Recognition of a Basic, Aromatic Surface on a Bacterial Deaminase by a Small Helical Binder

The surface considered here is formed by helices near the two ends of the target chain, with a strand edge and short loops alongside. It is rich in aromatic rings and in positively charged lysine and arginine, so it offers a binder both greasy patches to cover and charges to pair with. The target is diaminohydroxyphosphoribosylamino-pyrimidine deaminase from Buchnera aphidicola subsp. Schizaphis graminum, an enzyme of riboflavin biosynthesis. The binder is a 94-residue helical protein. All structures and outcomes described here were computed; none was measured in a laboratory.

Target sequence: MKDRFYMTRAIKLSKLGEFTTSPNPNVGCVIVQNKKIVGEGWHKKYGENHAEINALNMAGEKAKGSTAYITLEPCNHFGKTPPCCDAIIQSGIKNVIISSLDPNPKVSGKGVLYLRKKGISVKIGLMSKESQKYNKGFFKRMRTGLP

Starting design: MELSEEEKEAEEYFKLFVKKSAKYLKRARKILKKLEGKKDAEKEAEEFVKKYEEFGDDIMAFLQYTGGKYKELIKLYMKLEDIYMAIGQILILQ

A model of the two together, with the target as the first chain:
């Protein structure tokens, strides 16, 4: 299924960000138009743009009418940077697929509702278990390949 | 300060992953070249993708367990993932 292929990439980007640029990035984003990735990103450093913004910057005008695959519900509140929901809306993205809602109960679901209110199709839950998978038996599985 | 048994075991896994990653990269590059040249390689590519997915998951699990200590392996994993995406994209579009 194409949706799982693109969400898998977004999840891997979110995990790679932990090791390459920032101590706690937990968001990856992939933007797809006409079966091609036109933008992708993760949070690179504290104080820099979020995953969604990096992906939108890469996609440019190709974001219009596209589908965004996002590992975590985009924010709709102001902080140090403008809300990612507003950037998504302004880009012309038509469909958003979210793996996990924001775990903070004070804001959970608000990004989804805001995007939908602005006419964007939003689906939730794709591969949420895969992004949260507990790696039981890691050493046992690894040792089966060693003498 | 001597390495613990866990640290010694991790170093052995790291070396194994680096060696296997080089083999997977070499194979993946050959497969991608065949696919881009429109040679009949779809079955070969599907078999590679299945094997790589298990191996790639093992690398990620190891990187998470070791807290990203092994930067060379992170770089190799990124290369593998990029070429996996390129192969996978071709298979999906067909």
């Amino acid at each position: 299924m194409k949706d799982r292929f693109y969400m898998t990439r977004a999840i891997k980007l979110s995990k790679l960000g932990e090791f390459t640029t920032s101590p706690n990035p937990n968001v990856g984003c992939v933007i797809v138009q006409n079966k091609k990735i036109v933008g992708e990103g993760w949070h690179k450093k504290y104080g820099e743009n979020h995953a969604e913004i990096n992906a939108l910057n890469m996609a440019g005008e190709k974001a219009k009418g596209s589908t965004a695959y996002i590992t975590l519900e985009p924010c709709n509140h102001f902080g140090k940077t403008p809300p990612c929901c507003d950037a998504i809306i302004q880009s012309g993205i038509k469909n958003v697929i979210i793996s996990s809602l924001d775990p903070n109960p004070k804001v959970s679901g608000k990004g989804v509702l805001y995007l939908r209110k602005k006419g964007i199709s939003v689906k939730i839950g794709l591969m949420s278990k895969e992004s949260q998978k507990y790696n039981k038996g890691f050493f046992k599985r690894m040792r089966t390949g060693l003498p | 300060m001597e390495l613990s048994e866990e640290e010694k075991e991790a170093e052995e896994y790291f070396k194994l992953f680096v060696k296997k990653s080089a083999k997977y990269l070499k194979r993946a590059r050959k497969i991608l070249k065949k696919l881009e040249g429109k040679k009949d390689a779809e079955k070969e590519a599907e078999e590679f993708v299945k094997k790589y997915e298990e191996f790639g998951d093992d690398i990620m699990a190891f990187l998470q367990y070791t807290g990203g200590k092994y930067k060379e392996l992170i770089k190799l994993y990124m290369k593998l993932e990029d070429i996996y995406m390129a192969i996978g994209q071709i298979l999906i579009l067909q």

In the starting model, three binder helices shared the work. Helix 1 lay by the target's C-terminal segment, where Glu9 formed a salt bridge with target Arg143 and Tyr13 and Phe17 packed against target Met142. Helix 2 covered target Phe19, Phe138 and Phe139 with Met60, Ala61, Phe62, Leu63, Gln64 and Tyr65. Helix 3 ran beside the target's N-terminal helix: Ile74, Tyr77 and Met78 covered Phe19 and Leu16, Glu81 and Asp82 paired with Lys12 and Arg9, and Met85, Gln89, Ile92 and Leu93 reached Phe5, Tyr6, Lys2 and Lys35. Each design below altered the working design, meaning the best one so far.

The first substitution was Tyr84→Phe, on binder helix 3. The model rated it about as likely to bind as the starting design, which remained the working design. Tyr84 had only grazed target Lys12, and Phe84 did the same. The change removes one hydroxyl group, probably too little to matter at so slight a contact.

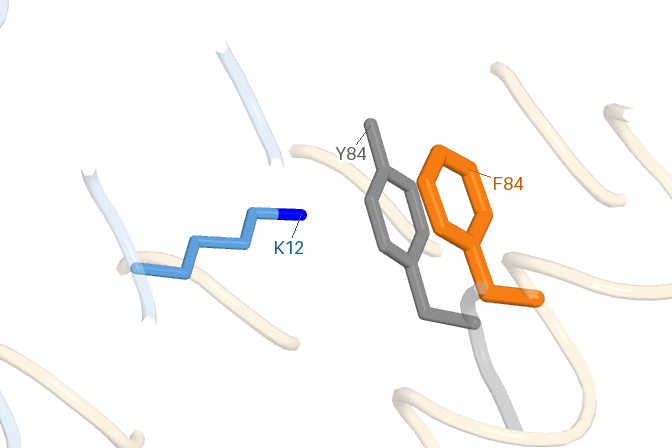
Binder Tyr84→Phe beside target Lys12, with the old side chain in gray, the new one in orange and the target residue in blue. Only one of the repeated predictions is pictured each time, with dashes for its possible hydrogen bonds; the text counts only contacts that most of the models share.

Next came Asp82→Glu, also on helix 3. Its predicted chance of binding was essentially unchanged, and the working design stayed as it was. Asp82 had formed a salt bridge with target Arg9; the longer Glu82 kept the negative charge but held no lasting contact. The prediction apparently did not hinge on that one ion pair.

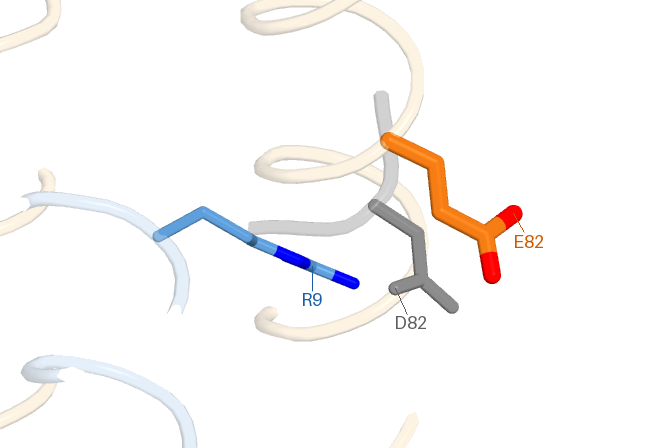
Binder Asp82→Glu near target Arg9.

Leu93→Asn altered the end of helix 3, one residue from the binder's C-terminus. This design was more likely to bind, by the model, and became the working design. Leu93 had rested against target Lys35, and Asn93 still did. A polar side chain may simply suit a charged lysine better than a greasy one. Ala61, on helix 2, also came to touch target Asn135.

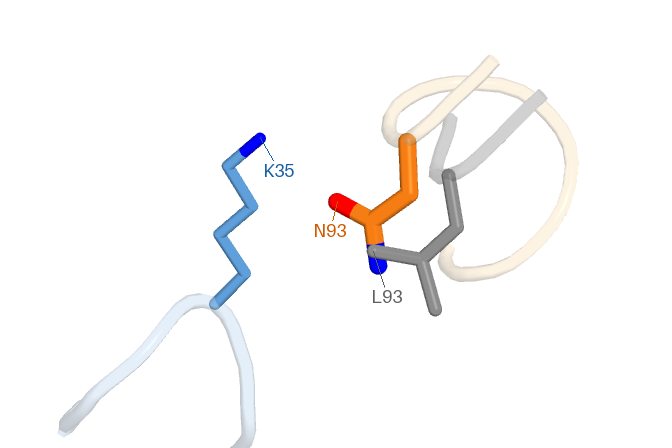
Binder Leu93→Asn beside target Lys35.

Gln64→Met followed, on helix 2. The model saw no real difference in the likelihood of binding, so the substitution was not kept. Gln64 had hydrogen-bonded to target Glu18 and Asn135 while lying against Phe19. Met64 gave up those bonds and packed on Lys15, Glu18, Phe19 and Tyr134. The binder also shifted, losing the salt bridge between Asp58 and target Arg141. The new greasy contacts may have roughly offset the lost polar ones.

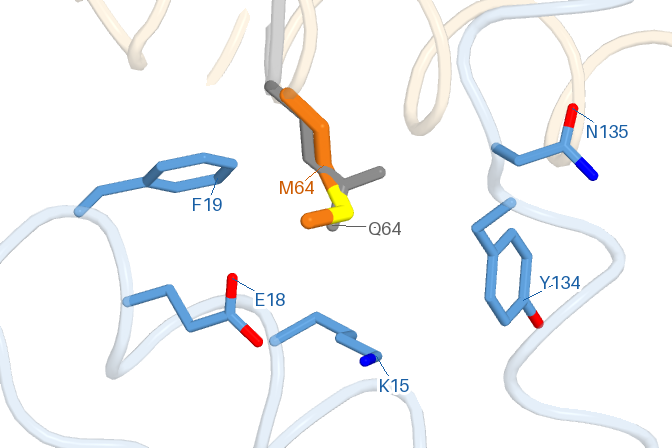
Binder Gln64→Met among target Lys15, Glu18, Phe19, Tyr134 and Asn135.

Ala61→Ser placed a small polar residue on helix 2. It came out level with the working design, which was left unchanged. Both Ala61 and Ser61 sat against target Asn135 and Phe138. The two side chains differ by a single hydroxyl, which fits the lack of any clear effect.

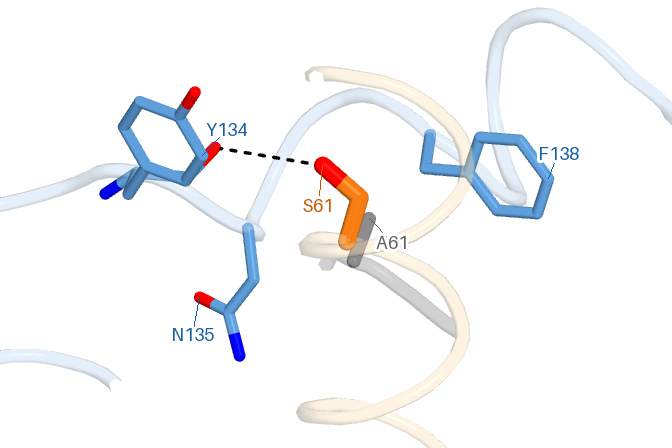
Binder Ala61→Ser near target Tyr134, Asn135 and Phe138.

The following design paired Phe62→Trp with Leu63→Ala, neighbors on helix 2. It was less likely to bind, by the model, and was set aside. Phe62 had covered target Phe138, whereas the bulkier Trp62 found no stable place on the target. Ala63 still touched Phe19, but with a much smaller side chain than leucine's. Lost greasy contact is a plausible reason, though the pair cannot be separated.

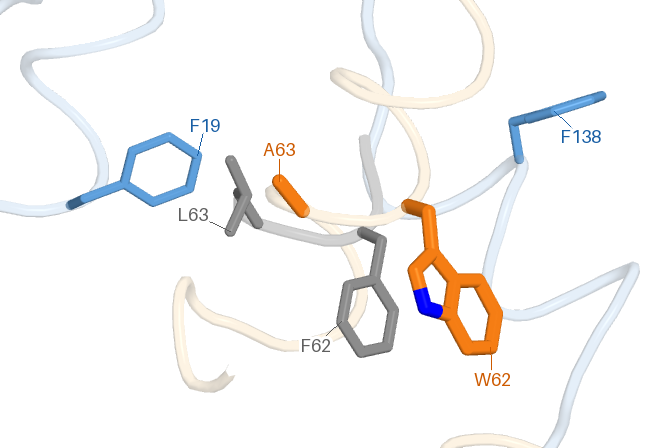
Binder Phe62→Trp and Leu63→Ala near target Phe19 and Phe138.

Leu63→Tyr then tested a larger side chain at the same site. The model judged this design much less likely to bind, and the working design stood. Tyr63 still packed on target Phe19, as Leu63 had, but nearby Met60 lost its own contact with that ring. The added bulk probably crowded its neighbors.

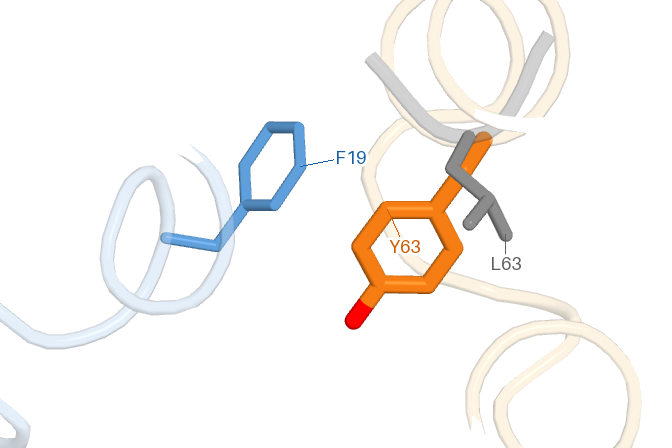
Binder Leu63→Tyr against target Phe19.

Tyr65→Val on helix 2 was combined with Gln89→Met on helix 3. By the model, the pair lowered the likelihood of binding, and neither substitution was carried forward. Val65 kept the contact with target Phe139 and added Phe138. Gln89 had hydrogen-bonded to the backbone of target Lys35; Met89 lost that bond and packed on Phe5 and Tyr6 instead. An unreplaced hydrogen bond may have contributed, but the two changes were not tried separately.

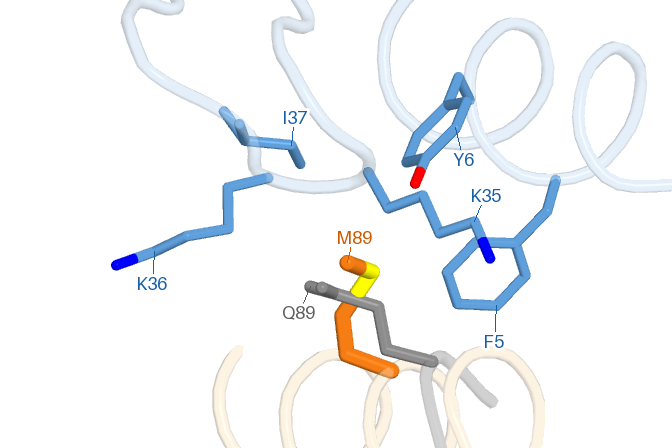
Binder Gln89→Met near target Phe5, Tyr6, Lys35, Lys36 and Ile37.

Another pair joined Tyr65→Met with Gly68→Val, the latter in the loop after helix 2. This design was far less likely to bind, by the model, and was dropped. Met65 touched target Phe138 and Phe139, and Val68 gained a contact with Phe19 that Gly68 had hardly made. Met60, however, lost its hold on Phe19, and Ala61 its touch on Asn135. Valine is bulkier and less flexible than glycine, which may have disturbed the loop; the share due to each change is unknown.

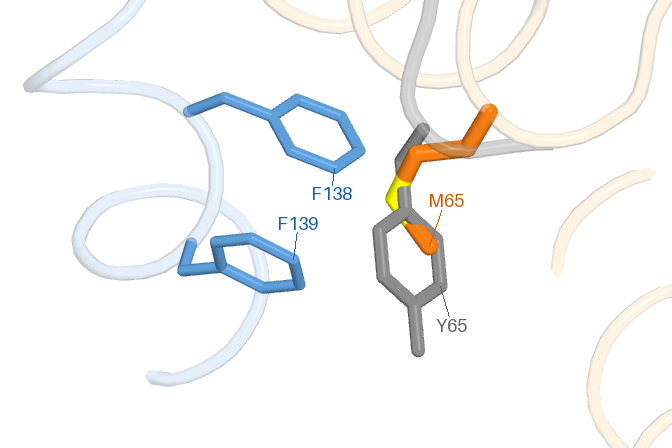
Binder Tyr65→Met beside target Phe138 and Phe139.

Asp58→Tyr on helix 2 and Glu81→Gln on helix 3 were introduced together. The predicted likelihood of binding fell sharply, and the working design was retained. Asp58 had paired with target Arg141, and Glu81 with Lys12. Neither replacement could be placed with confidence in the model. Both substitutions removed a negative charge facing a basic surface, which probably hurt, although their effects cannot be told apart.

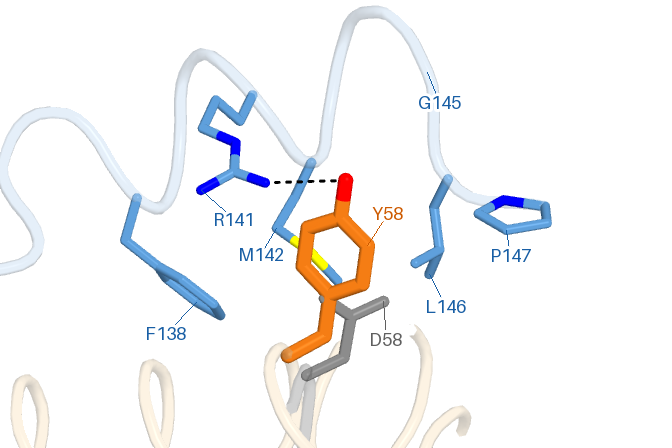
Binder Asp58→Tyr near target Phe138, Arg141, Met142, Gly145, Leu146 and Pro147.

Ala61→Ser returned, this time with Met85→Val on helix 3. The pair was more likely to bind, by the model, and became the working design. Val85 kept Met85's contacts with target Phe5 and Arg9, while Ser61 kept Phe138 but not Asn135. Nearby, Gln89 moved its hydrogen bond from the backbone of Lys35 to that of Ile37, and Asn93 took up one to the backbone of Lys35. The salt bridge between Asp58 and Arg141 disappeared. Since Ala61→Ser alone had made no difference, the gain probably depended on Val85, whose smaller side chain may have eased the fit; a joint effect remains possible.

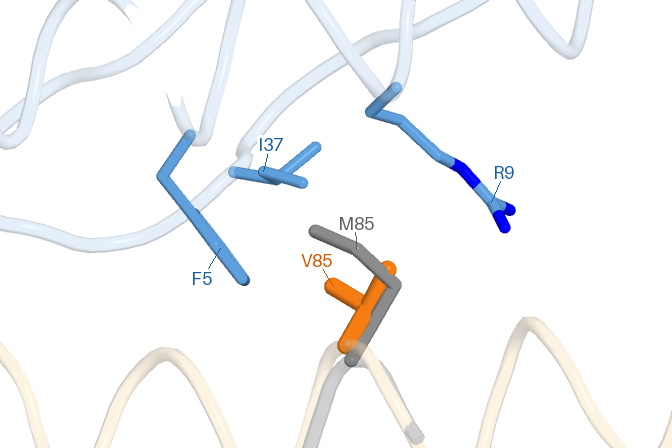
Binder Met85→Val near target Phe5, Arg9 and Ile37.

Leu63→Phe brought another aromatic ring to helix 2. It was much less likely to bind, by the model, and the working design did not change. Phe63 still lay against target Phe19, but Met60 and Ile74 lost their contacts with that residue, and Tyr77 lost Leu16. As with tyrosine, the ring seems to have kept one contact at its neighbors' expense.

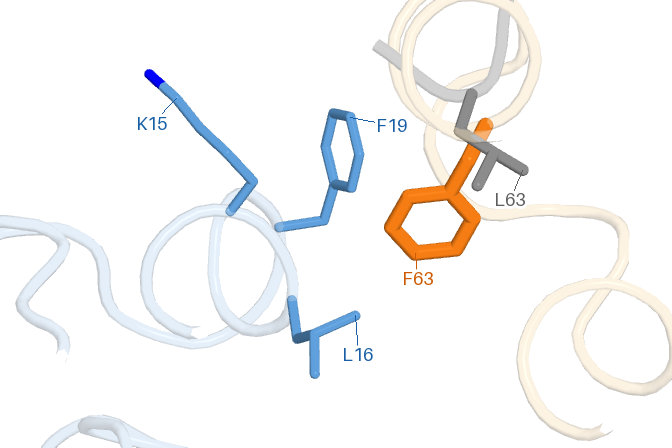
Binder Leu63→Phe near target Lys15, Leu16 and Phe19.

Leu63→Trp was then tried with Gly88→Leu, on helix 3. Again the design was far less likely to bind, by the model, and was not kept. Neither new side chain had a reliable modelled position, whereas Leu63 had packed on target Phe19 and Gly88 had just brushed Phe5. Excess bulk is the likely reason, but the two sites were not tested apart here.

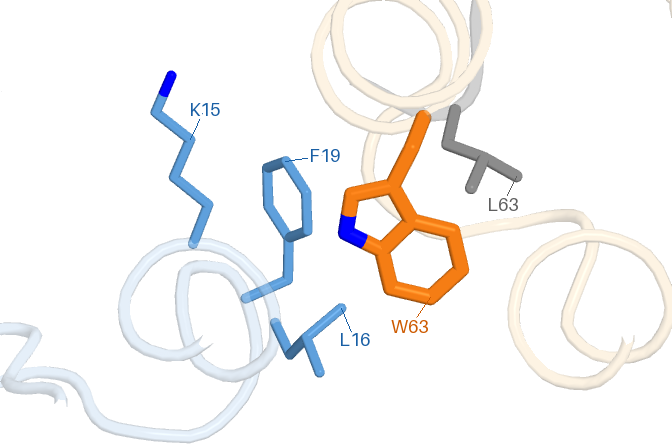
Binder Leu63→Trp near target Lys15, Leu16 and Phe19.

Met60→Ile exchanged one greasy residue for another on helix 2. The model considered it less likely to bind, so Met60 stayed. Ile60 kept both of Met60's contacts, with target Lys15 and Phe19, and the salt bridge between Asp58 and Arg141 even reappeared. The contacts therefore do not explain the decline.

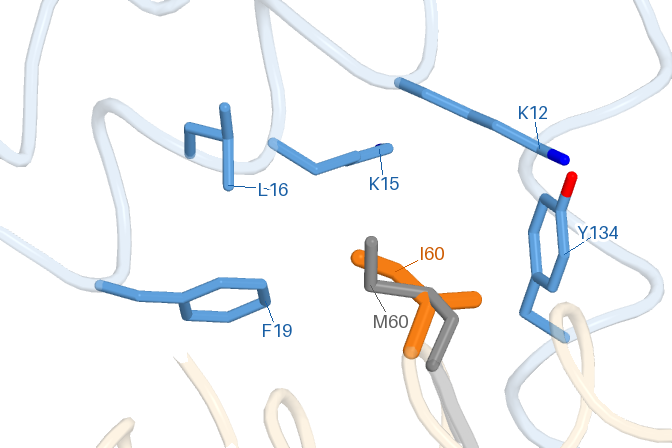
Binder Met60→Ile near target Lys12, Lys15, Leu16, Phe19 and Tyr134.

With Tyr77→Gln, a polar chain replaced an aromatic one on helix 3. Binding became less likely, by the model, and the substitution was rejected. Gln77 still touched target Leu16, and Glu9, Tyr13 and Met60 gained contacts elsewhere. Even so, glutamine is probably a poorer partner than a tyrosine ring for a greasy leucine.

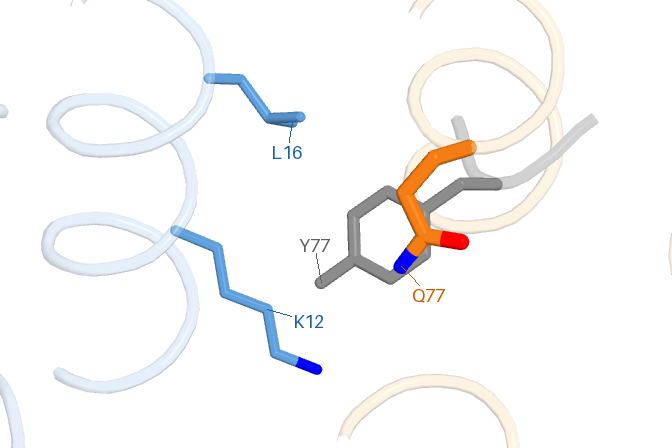
Binder Tyr77→Gln near target Lys12 and Leu16.

Asp57→Ile on helix 2 was joined by Lys71→Phe at the start of helix 3. This design was much less likely to bind, by the model, and the working design was kept. Asp57 had made no stable contact; Ile57 packed on target Thr8, Ile11 and Glu130. Lys71's faint touch on Phe19 vanished, as did Tyr77's contact with Leu16 and Asp82's salt bridge with Arg9. The new contacts evidently did not compensate, and the harm cannot be assigned to either change.

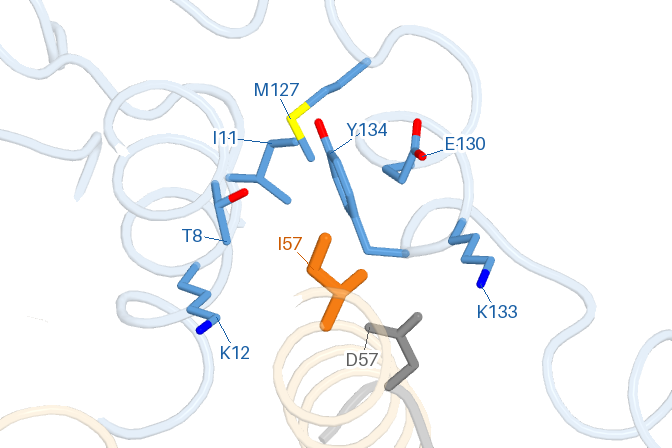
Binder Asp57→Ile near target Thr8, Ile11, Lys12, Met127, Glu130, Lys133 and Tyr134.

Glu42→Ile and Tyr65→Ala, both on helix 2, came next as a pair. The model found this design more likely to bind, and it became the working design. Residue 42 touched nothing on the target before or after. Ala65 still packed on target Phe139, as Tyr65 had, despite being far smaller. Less bulk there may have helped, but the contribution of Ile42 is unresolved.

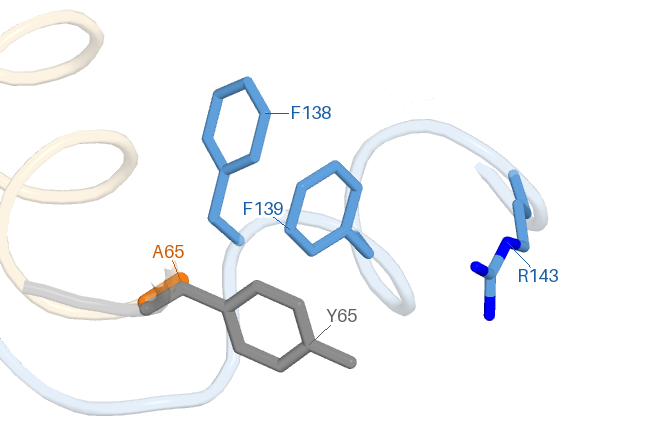
Binder Tyr65→Ala near target Phe138, Phe139 and Arg143.

Ile92→Thr altered the far end of helix 3. It made binding less likely, by the model, and Ile92 was retained. Ile92 had packed on target Lys2, Phe5 and Tyr6; Thr92 held none of them. Gln89 also lost its contact with Tyr6, and Asn93 its hydrogen bond to the backbone of Lys35. A smaller, more polar side chain probably could not cover this greasy patch.

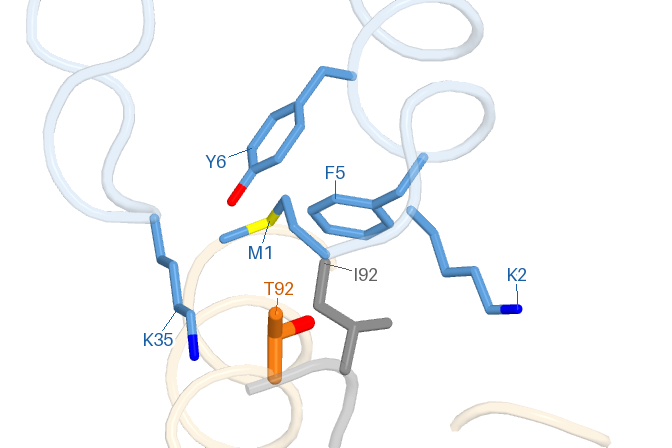
Binder Ile92→Thr near target Met1, Lys2, Phe5, Tyr6 and Lys35.

The best design overall was therefore the one carrying Leu93→Asn, Ala61→Ser, Met85→Val, Glu42→Ile and Tyr65→Ala. By the model, it was far more likely to bind than the starting design.

Final design: MELSEEEKEAEEYFKLFVKKSAKYLKRARKILKKLEGKKDAIKEAEEFVKKYEEFGDDIMSFLQATGGKYKELIKLYMKLEDIYVAIGQILINQ

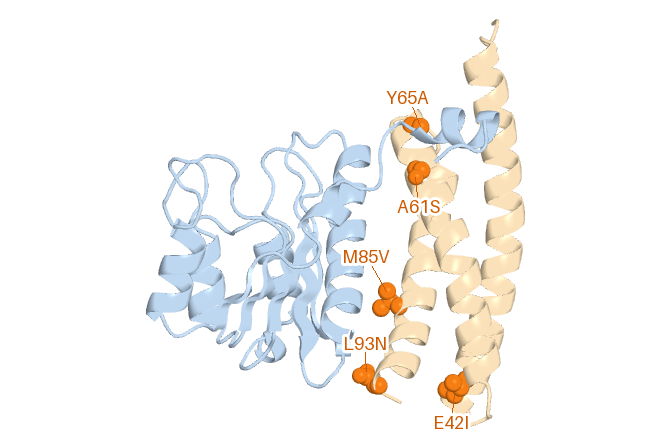
The whole final complex, with the target in pale blue, the binder in pale orange and the side chains that differ from the start shown as orange spheres.

For this target, the predictions favor a greasy core of fitted size, flanked by acids and finished with polar groups. Leucine at 63 is the clearest case: tyrosine and phenylalanine each did much worse alone, and tryptophan and alanine did worse within pairs. Large rings there are best avoided. Met60, Tyr77 and Ile92 also merit keeping, to cover Lys15 and Phe19, Leu16, and the Lys2, Phe5 and Tyr6 patch respectively.

Smaller side chains appear to suit positions 65 and 85, where alanine and valine kept the key contacts, though both arrived in pairs. Small size alone is no guarantee at 65, since valine there did worse alongside Gln89→Met. Position 61 tolerated either alanine or serine, and position 64 either glutamine or methionine.

Acids suit the basic surface, with Glu9 facing Arg143 and Glu81 facing Lys12. Removing the charges at 58 and 81 together was costly, yet the Asp58 bridge came and went without tracking the outcome, and glutamate at 82 did as well as aspartate. Near Lys35 and Ile37, polar side chains that reach the target's backbone look useful: Asn93 was favored on its own, while the case for Gln89 rests on a paired change. Finally, added contacts are not enough in themselves, as several designs gained some and were still predicted to bind less well.